# Mutating a minibinder against a response regulator

The starting design is a minibinder of 64 residues in three helices. It lays its second and third helices against the target, a response regulator transcription factor from an uncultured Faecalibaculum species.

Starting design: SREAREFRREVRELLRQARRLGNKALVKFIKRELKKVKPGNWKRMIRKMRENVEIQRRLKKKRQ

Target: MRVLVIEDEETLARLIESRLKRENYEVAVALEGDAGLLEALRGIYDLIILDVMLPGTSGFDILSELKQRRIPSRVIMLTARGALEDKLHGLKAGADDYVTKPFHLEELAARVNVQLRQQGANGRTAGDLELADQSNLLVCRTTGKSIELSARELGVMEYLLSHPQQILSRDQILDRVWGLDSDVTANNLEAYLSFLRRKLHSIGSAAAIKAVRGLGYRLEIKDA

In silico complex, binder last:
């Protein structure tokens, strides 16, 4: 699980980073709004901790850009003081949670765990599919059939399962699964998607990986 | 090659736009991404950088 912290107070940002690393999260830090937005737009973070008050681009403007571009990250806002209007603004802009400063690091860590538990459950199950706990085994719950995934197939499948029915761009999948400095070509991704489609068919799943022309790929599922 | 000249032209334009915006984070971002560019991904990387430049340009305009 990858977390981005966008917070201009370096001491606080490093305390949050250190606390979350004890939970075994991968953590990146951005100390200003413009850098934070550039990093967040890469689309590889499962959760973003986003201070409202930042030099450069404000936290609310960052949140707005992330939602307009359908970045799949969960967002916890850090607010200086909770005027009701600030909380309502955050909810209207699509924040998943908010925390009022000052806060205890344990409270923030607990809220991060809640948000990532929800995404972790989505990354394990959707429709008739389940990734068996801490394994490379993809199970169709309706047929009882299962199949092993390669490491890259597992990464792609996990990402799709964590965002069911959501269009994920080719760049988002490549960056998430192969990393940002990978020399992976479009042909490599298509090969893994082809393998996954065959594996879904072989276990009798009703789920399908659909290409959406000009936009990316979506895991289509039949039931909730 | 033709692709190399095209790539260099795109990079110059992106950096020129970022500098005109006065956006140090954007210039640093472009330079960092350029270190990752390879023959197989350069068009994708240019497109992503151009998209980010446009977003930062719009946000600067909004703040004015």
């Amino acid at each position: 699980m990858r977390v981005l912290v966008i917070e201009d107070e370096e001491t606080l940002a490093r305390l949050i980073e250190s606390r979350l690393k004890r939970e075994n999260y991968e953590v990146a830090v951005a100390l200003e709004g413009d850098a934070g937005l550039l990093e967040a737009l890469r689309g590889i973070y499962d959760l973003i901790i986003l201070d409202v008050m930042l030099p450069g681009t404000s936290g609310f403007d960052i949140l707005s850009e992330l939602k307009q571009r359908r970045i799949p990250s969960r967002v916890i806002m850090l607010t200086a003081r909770g005027a009701l209007e600030d909380k309502l603004h955050g909810l209207k802009a699509g924040a998943d949670d908010y925390v009022t400063k000052p806060f205890h690091l344990e409270e923030l860590a607990a809220r991060v765990n809640v948000q990532l538990r929800q995404q972790g459950a989505n990354g394990r199950t959707a429709g008739d599919l389940e990734l068996a706990d801490q394994s490379n085994l993809l199970v169709c719950r309706t047929t009882g059939k299962s199949i092993e995934l390669s490491a890259r197939e597992l990464g792609v499948m996990e990402y799709l399962l964590s965002h069911p029915q959501q269009i994920l761009s080719r760049d988002q999948i490549l960056d998430r699964v192969w990393g940002l400095d990978s020399d992976v070509t479009a042909n490599n991704l298509e090969a893994y998607l082809s393998f996954l489609r065959r594996k879904l068919h072989s276990i009798g799943s009703a789920a399908a990986i659909k290409a959406v022309r000009g936009l990316g790929y979506r895991l289509e599922i039949k039931d909730a | 090659s033709r692709e190399a000249r095209e790539f260099r032209r795109e990079v110059r334009e992106l950096l020129r736009q970022a500098r005109r915006l006065g956006n140090k984070a954007l210039v640093k971002f472009i330079k960092r991404e350029l270190k990752k560019v390879k023959p197989g991904n350069w068009k994708r990387m240019i497109r992503k950088m151009r998209e980010n430049v446009e977003i930062q340009r719009r946000l600067k305009k909004k703040r004015q």

On the binder's second helix, Ala25 rests against target Asp34 and Ala35, while Leu26 and Phe29 meet target Leu38. The third helix sets Ile55 against target Leu41, Glu65 and Arg69, and makes salt bridges to target Asp61, Glu65, Arg69, Asp171 and Asp175. All structures here, and all outcomes judged from their interfaces, are computed rather than measured.

## 1. What does asparagine do in place of Lys62?

Computed binding drops sharply, and the starting design remains the current lead. Lys62, near the end of the binder's third helix, forms a salt bridge with target Asp61. Asparagine is shorter and neutral, so losing that charge pair is a likely cause, although the variant cannot be placed reliably on the target.

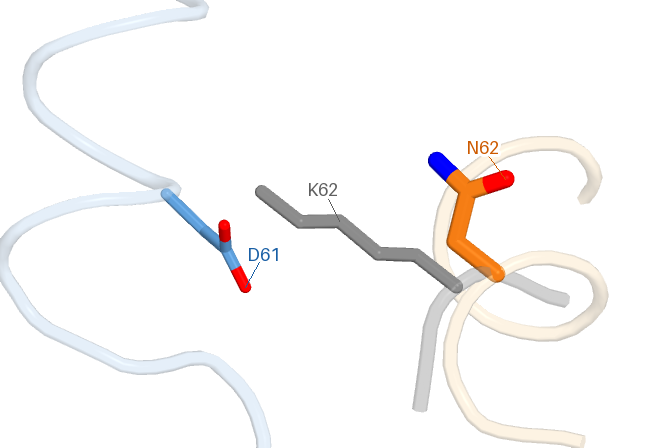
Asparagine (orange) in place of binder Lys62 (gray), with target Asp61 (blue). Dashes in these pictures mark polar contacts in a single prediction; the text counts only contacts that most of the models share.

## 2. How does arginine fare in place of Trp42?

This mutation is predicted to improve binding, and it is carried forward. Neither side chain keeps a steady contact with the target from this third-helix position, so contacts do not explain the gain. Added positive charge may suit the largely acidic site from a distance.

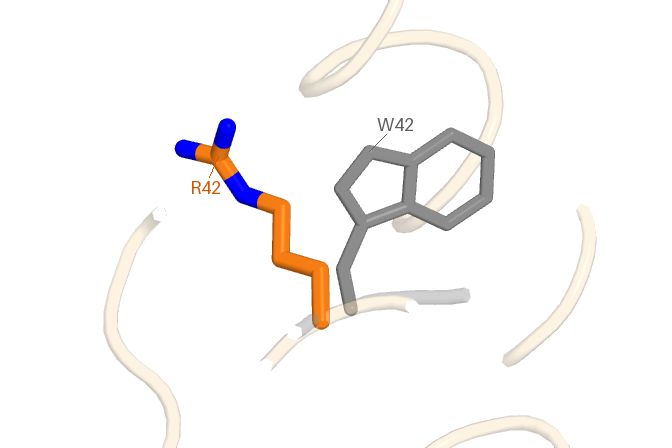
Arginine in place of binder Trp42, with no target residue near enough to draw.

## 3. What happens with threonine in place of Lys38?

Computed binding goes down, so the lysine stays. In the current lead, this loop residue lies against target Asp183 and hydrogen-bonds to the backbone of target Asp181. Threonine still touches Asp183 and moves its hydrogen bond there, while binder Leu59 gains contact with target Glu65. These contacts apparently do not make up for lysine's reach and charge beside an acidic loop.

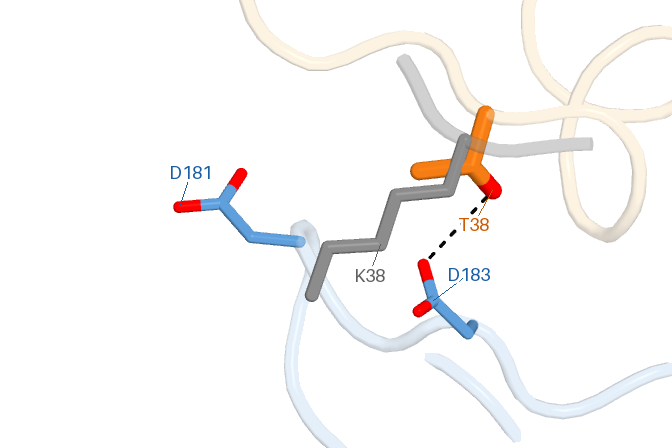
Threonine in place of binder Lys38, with target Asp181 and Asp183.

## 4. What about asparagine in place of Arg63?

The mutation is predicted to impair binding severely and is dropped. Arg63, at the tip of the third helix, rests on target Gly56 and hydrogen-bonds to target Thr57. Asparagine also makes hydrogen bonds but may be too short to reach this loop. The variant's position on the target is too uncertain to confirm that.

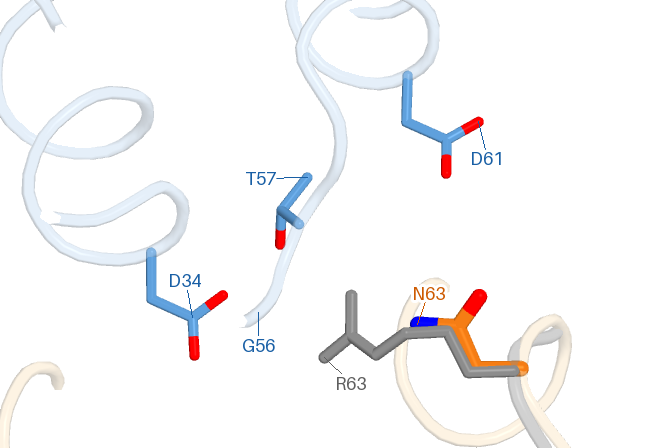
Asparagine in place of binder Arg63, overlaid on the earlier pose, with target Asp34, Gly56, Thr57 and Asp61.

## 5. How does isoleucine compare in place of Leu26?

Computed binding falls, and leucine is retained. Leu26 only grazes target Leu38, whereas isoleucine sits against it more fully, so the contacts alone do not explain the loss. Isoleucine branches next to the backbone and may fit the second helix less comfortably.

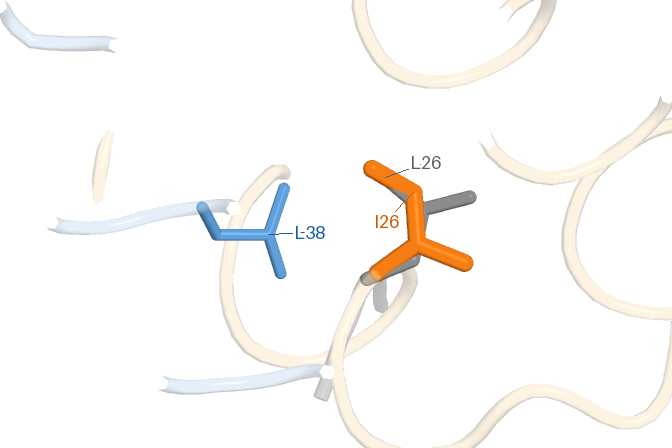
Isoleucine in place of binder Leu26, with target Leu38.

## 6. What does tyrosine do in place of Glu51?

Computed binding goes down steeply, leaving the current lead unchanged. Glu51, midway along the third helix, lies against target Arg69 and forms a salt bridge with it. An aromatic ring can stack on arginine, but tyrosine lacks the negative charge, which probably matters here. No dependable arrangement of the complex emerges.

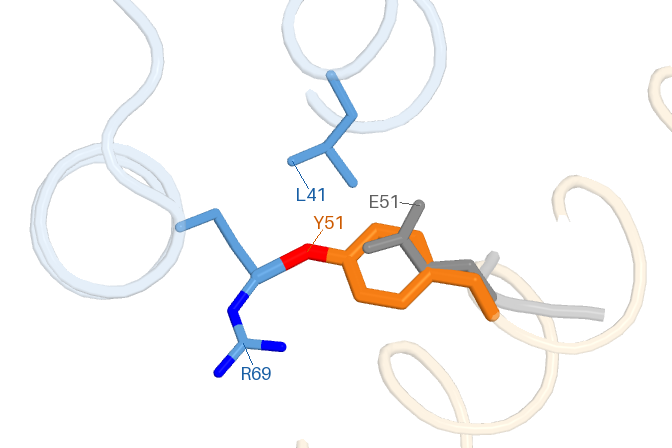
Tyrosine in place of binder Glu51, with target Leu41 and Arg69.

## 7. And lysine in place of Glu51?

Lysine is also predicted to impair binding greatly, and is discarded. The variant's contacts are uncertain, but reversing the charge would turn an attraction to target Arg69 into a repulsion. Even a mostly acidic site has positive spots.

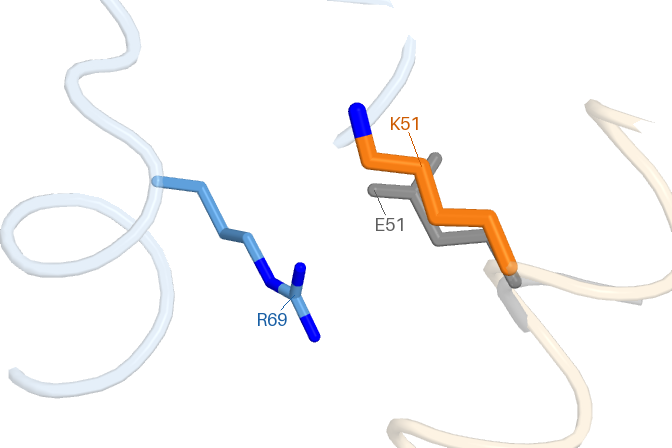
Lysine in place of binder Glu51, with target Arg69.

## 8. What follows from lysine in place of Arg58?

Computed binding falls a long way, so arginine stays. From the third helix, Arg58 forms a salt bridge with target Glu65, despite the like charge of target Arg69 nearby. Lysine preserves the charge, yet the variant has no trustworthy placement. This suggests that arginine's longer reach or its flat, multiply hydrogen-bonding end group matters.

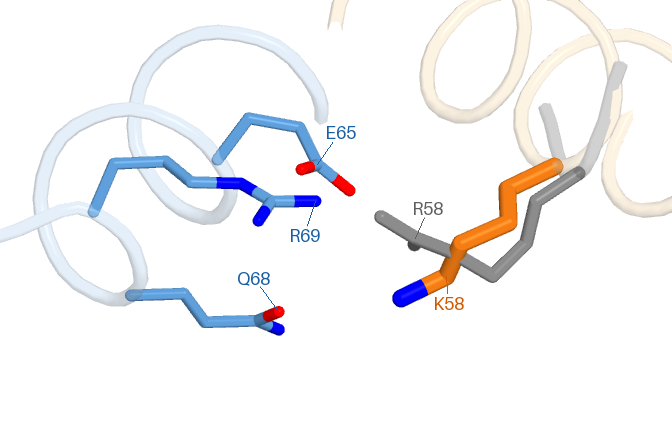
Lysine in place of binder Arg58, overlaid on the earlier pose, with target Glu65, Gln68 and Arg69.

## 9. How does asparagine fare in place of Ala25?

It is predicted to impair binding heavily and is not kept. Alanine's methyl group, on the second helix, tucks against target Asp34 and Ala35. A larger polar side chain plausibly crowds this close approach, though the variant yields no reliable contacts to inspect.

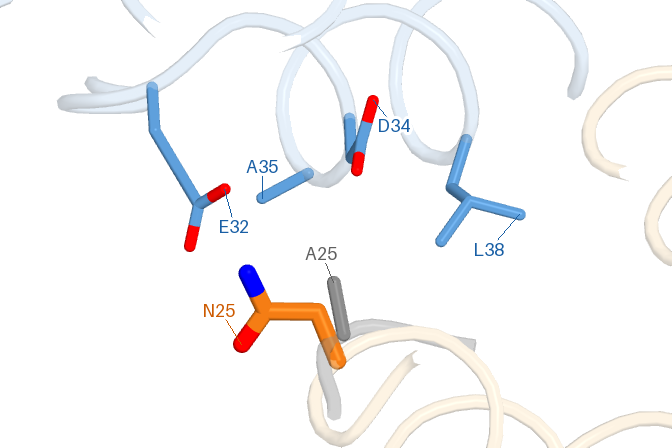
Asparagine in place of binder Ala25, overlaid on the earlier pose, with target Glu32, Asp34, Ala35 and Leu38.

## 10. What happens with tryptophan in place of Glu51?

Computed binding plunges, and glutamate stays. Again the binder cannot be positioned with confidence. Tyrosine, lysine and tryptophan are all larger than glutamate and none can form its salt bridge with target Arg69, so the position appears to need a compact acidic residue.

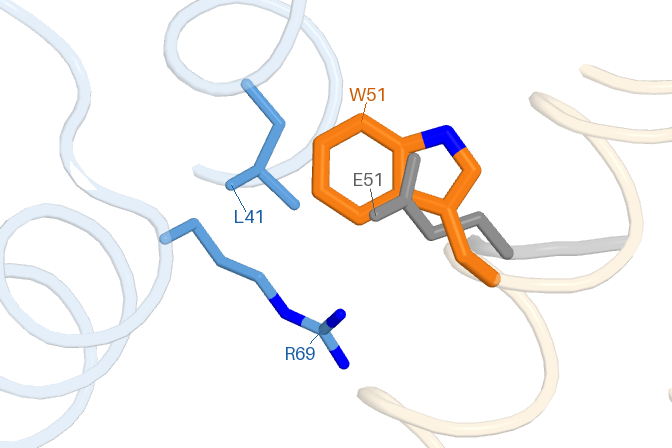
Tryptophan in place of binder Glu51, with target Leu41 and Arg69.

## 11. What about leucine in place of Gln56?

Computed binding goes up, and Leu56 joins Arg42 in the current lead. Gln56, on the third helix, only brushes target Asp34, Leu37, Leu38 and Thr57. Leucine settles against Asp34 and Leu38, and its nonpolar side chain probably suits the hydrophobic surface around Leu38 better than an amide does. Target Arg42 also gains a contact with binder Phe29 and a salt bridge with binder Glu33, which may contribute.

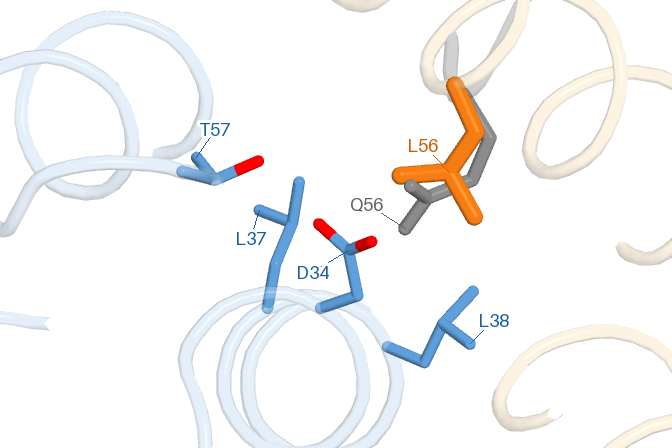
Leucine in place of binder Gln56, with target Asp34, Leu37, Leu38 and Thr57.

## 12. What does tyrosine do in place of Met45?

The mutation is predicted to improve binding and enters the current lead. Met45, on the third helix, scarcely reaches target Leu180, while the broad tyrosine ring lies against it.

Nearby, binder Val37 now touches Leu180 too. Backbone-to-backbone hydrogen bonds form between binder Lys36 and target Asp181, and between binder Lys38 and target Leu180, while Lys38 gives up its bond to the Asp181 backbone. The ring may help seat this target loop against the binder.

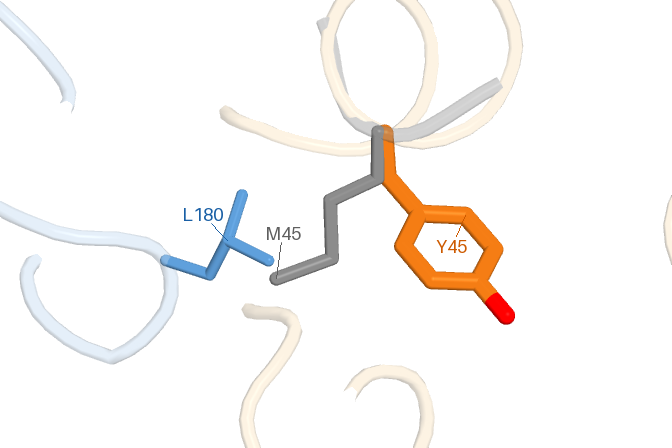
Tyrosine in place of binder Met45, with target Leu180.

## 13. What follows from lysine in place of Gly22?

Computed binding is about the same, and the current lead stands. Neither residue makes a lasting target contact from this loop between the first two helices, which fits the lack of effect.

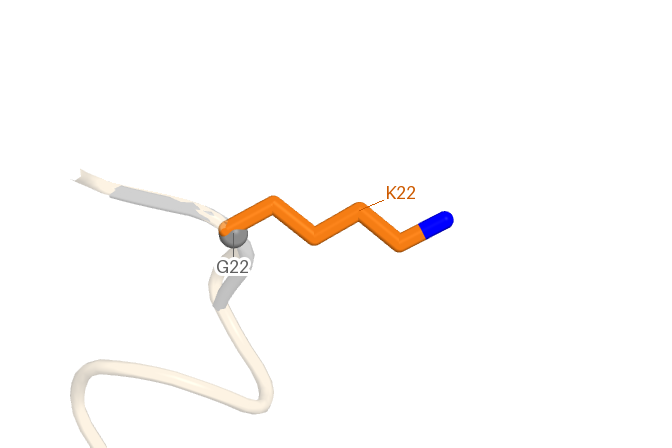
Lysine in place of binder Gly22, with no target residue close enough to show.

## 14. How does asparagine compare in place of Met49?

Predicted binding hardly moves, so methionine stays. Neither side chain steadily touches the target from this third-helix position. The current lead's salt bridge between binder Arg63 and target Asp34 disappears, apparently at little cost.

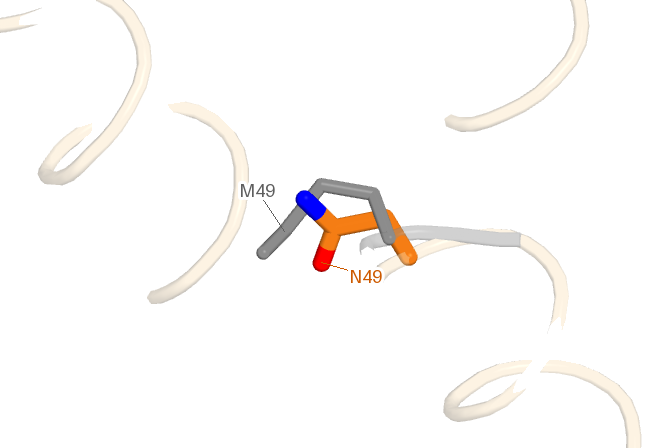
Asparagine in place of binder Met49, with no target residue near enough to draw.

## 15. What happens with glutamine in place of Glu10?

Computed binding holds level, and the mutation is not adopted. Position 10 is on the first helix, where neither residue engages the target. Removing a negative charge here brings no evident gain, so overall charge alone is unlikely to explain round 2.

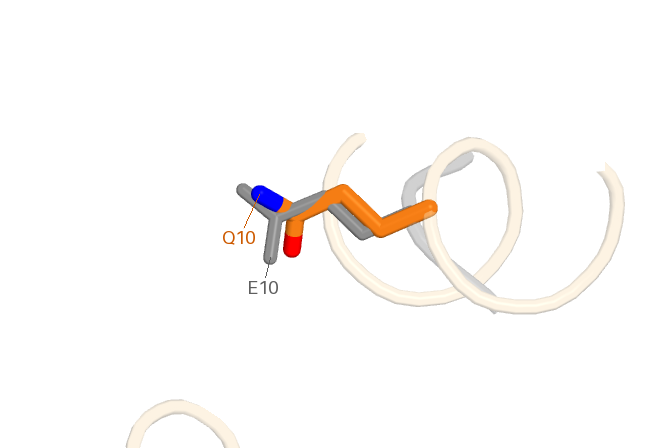
Glutamine in place of binder Glu10, with no target residue within drawing range.

## 16. How does lysine fare in place of Leu34?

Binding is predicted to be essentially unchanged, and leucine remains. This second-helix position makes no stable target contact with either side chain. Binder Arg63 again loses its salt bridge to target Asp34, further suggesting that this particular pairing is dispensable.

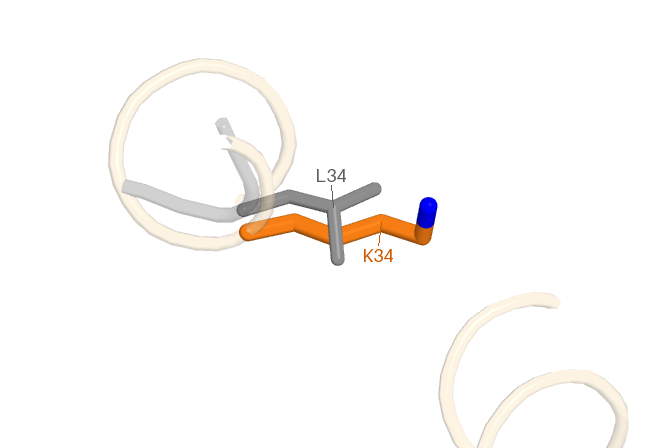
Lysine in place of binder Leu34, with no target residue close enough to show.

## The best design and what the target wants

The best design comes from round 12 and carries arginine in place of Trp42, tyrosine in place of Met45 and leucine in place of Gln56. Its computed binding is far better than the starting design's, and its interface is predicted with confidence.

Final design: SREAREFRREVRELLRQARRLGNKALVKFIKRELKKVKPGNRKRYIRKMRENVEILRRLKKKRQ

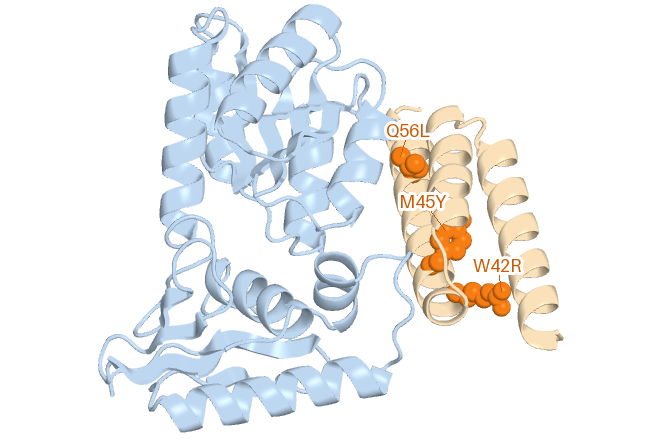
The whole final complex, with the target in pale blue, the binder in pale orange and the mutated side chains as orange spheres.

The predictions favor nonpolar contact around two target leucines. Target Leu38 is met by binder Leu26, Phe29 and Leu56, with leucine preferred to isoleucine at 26 and to glutamine at 56. Target Leu180 is met by binder Val37 and an aromatic ring at 45, alongside backbone hydrogen bonds to the target loop. Binder position 25 appears to need a small side chain.

They also favor matched polar partners: glutamate at 51 for target Arg69, arginine at 58 for target Glu65, lysine at 62 for target Asp61, arginine at 63 for target Thr57, and lysine at 38 beside target Asp181 and Asp183. Arginine is preferred to tryptophan at binder position 42, for no clear structural reason.

The changes to avoid, by these predictions, are shortening the long basic side chains at 38, 58, 62 and 63, putting an aromatic or positive residue at 51, and crowding position 25. The mutations tried at 10, 22, 34 and 49, which lack steady target contacts, make little computed difference.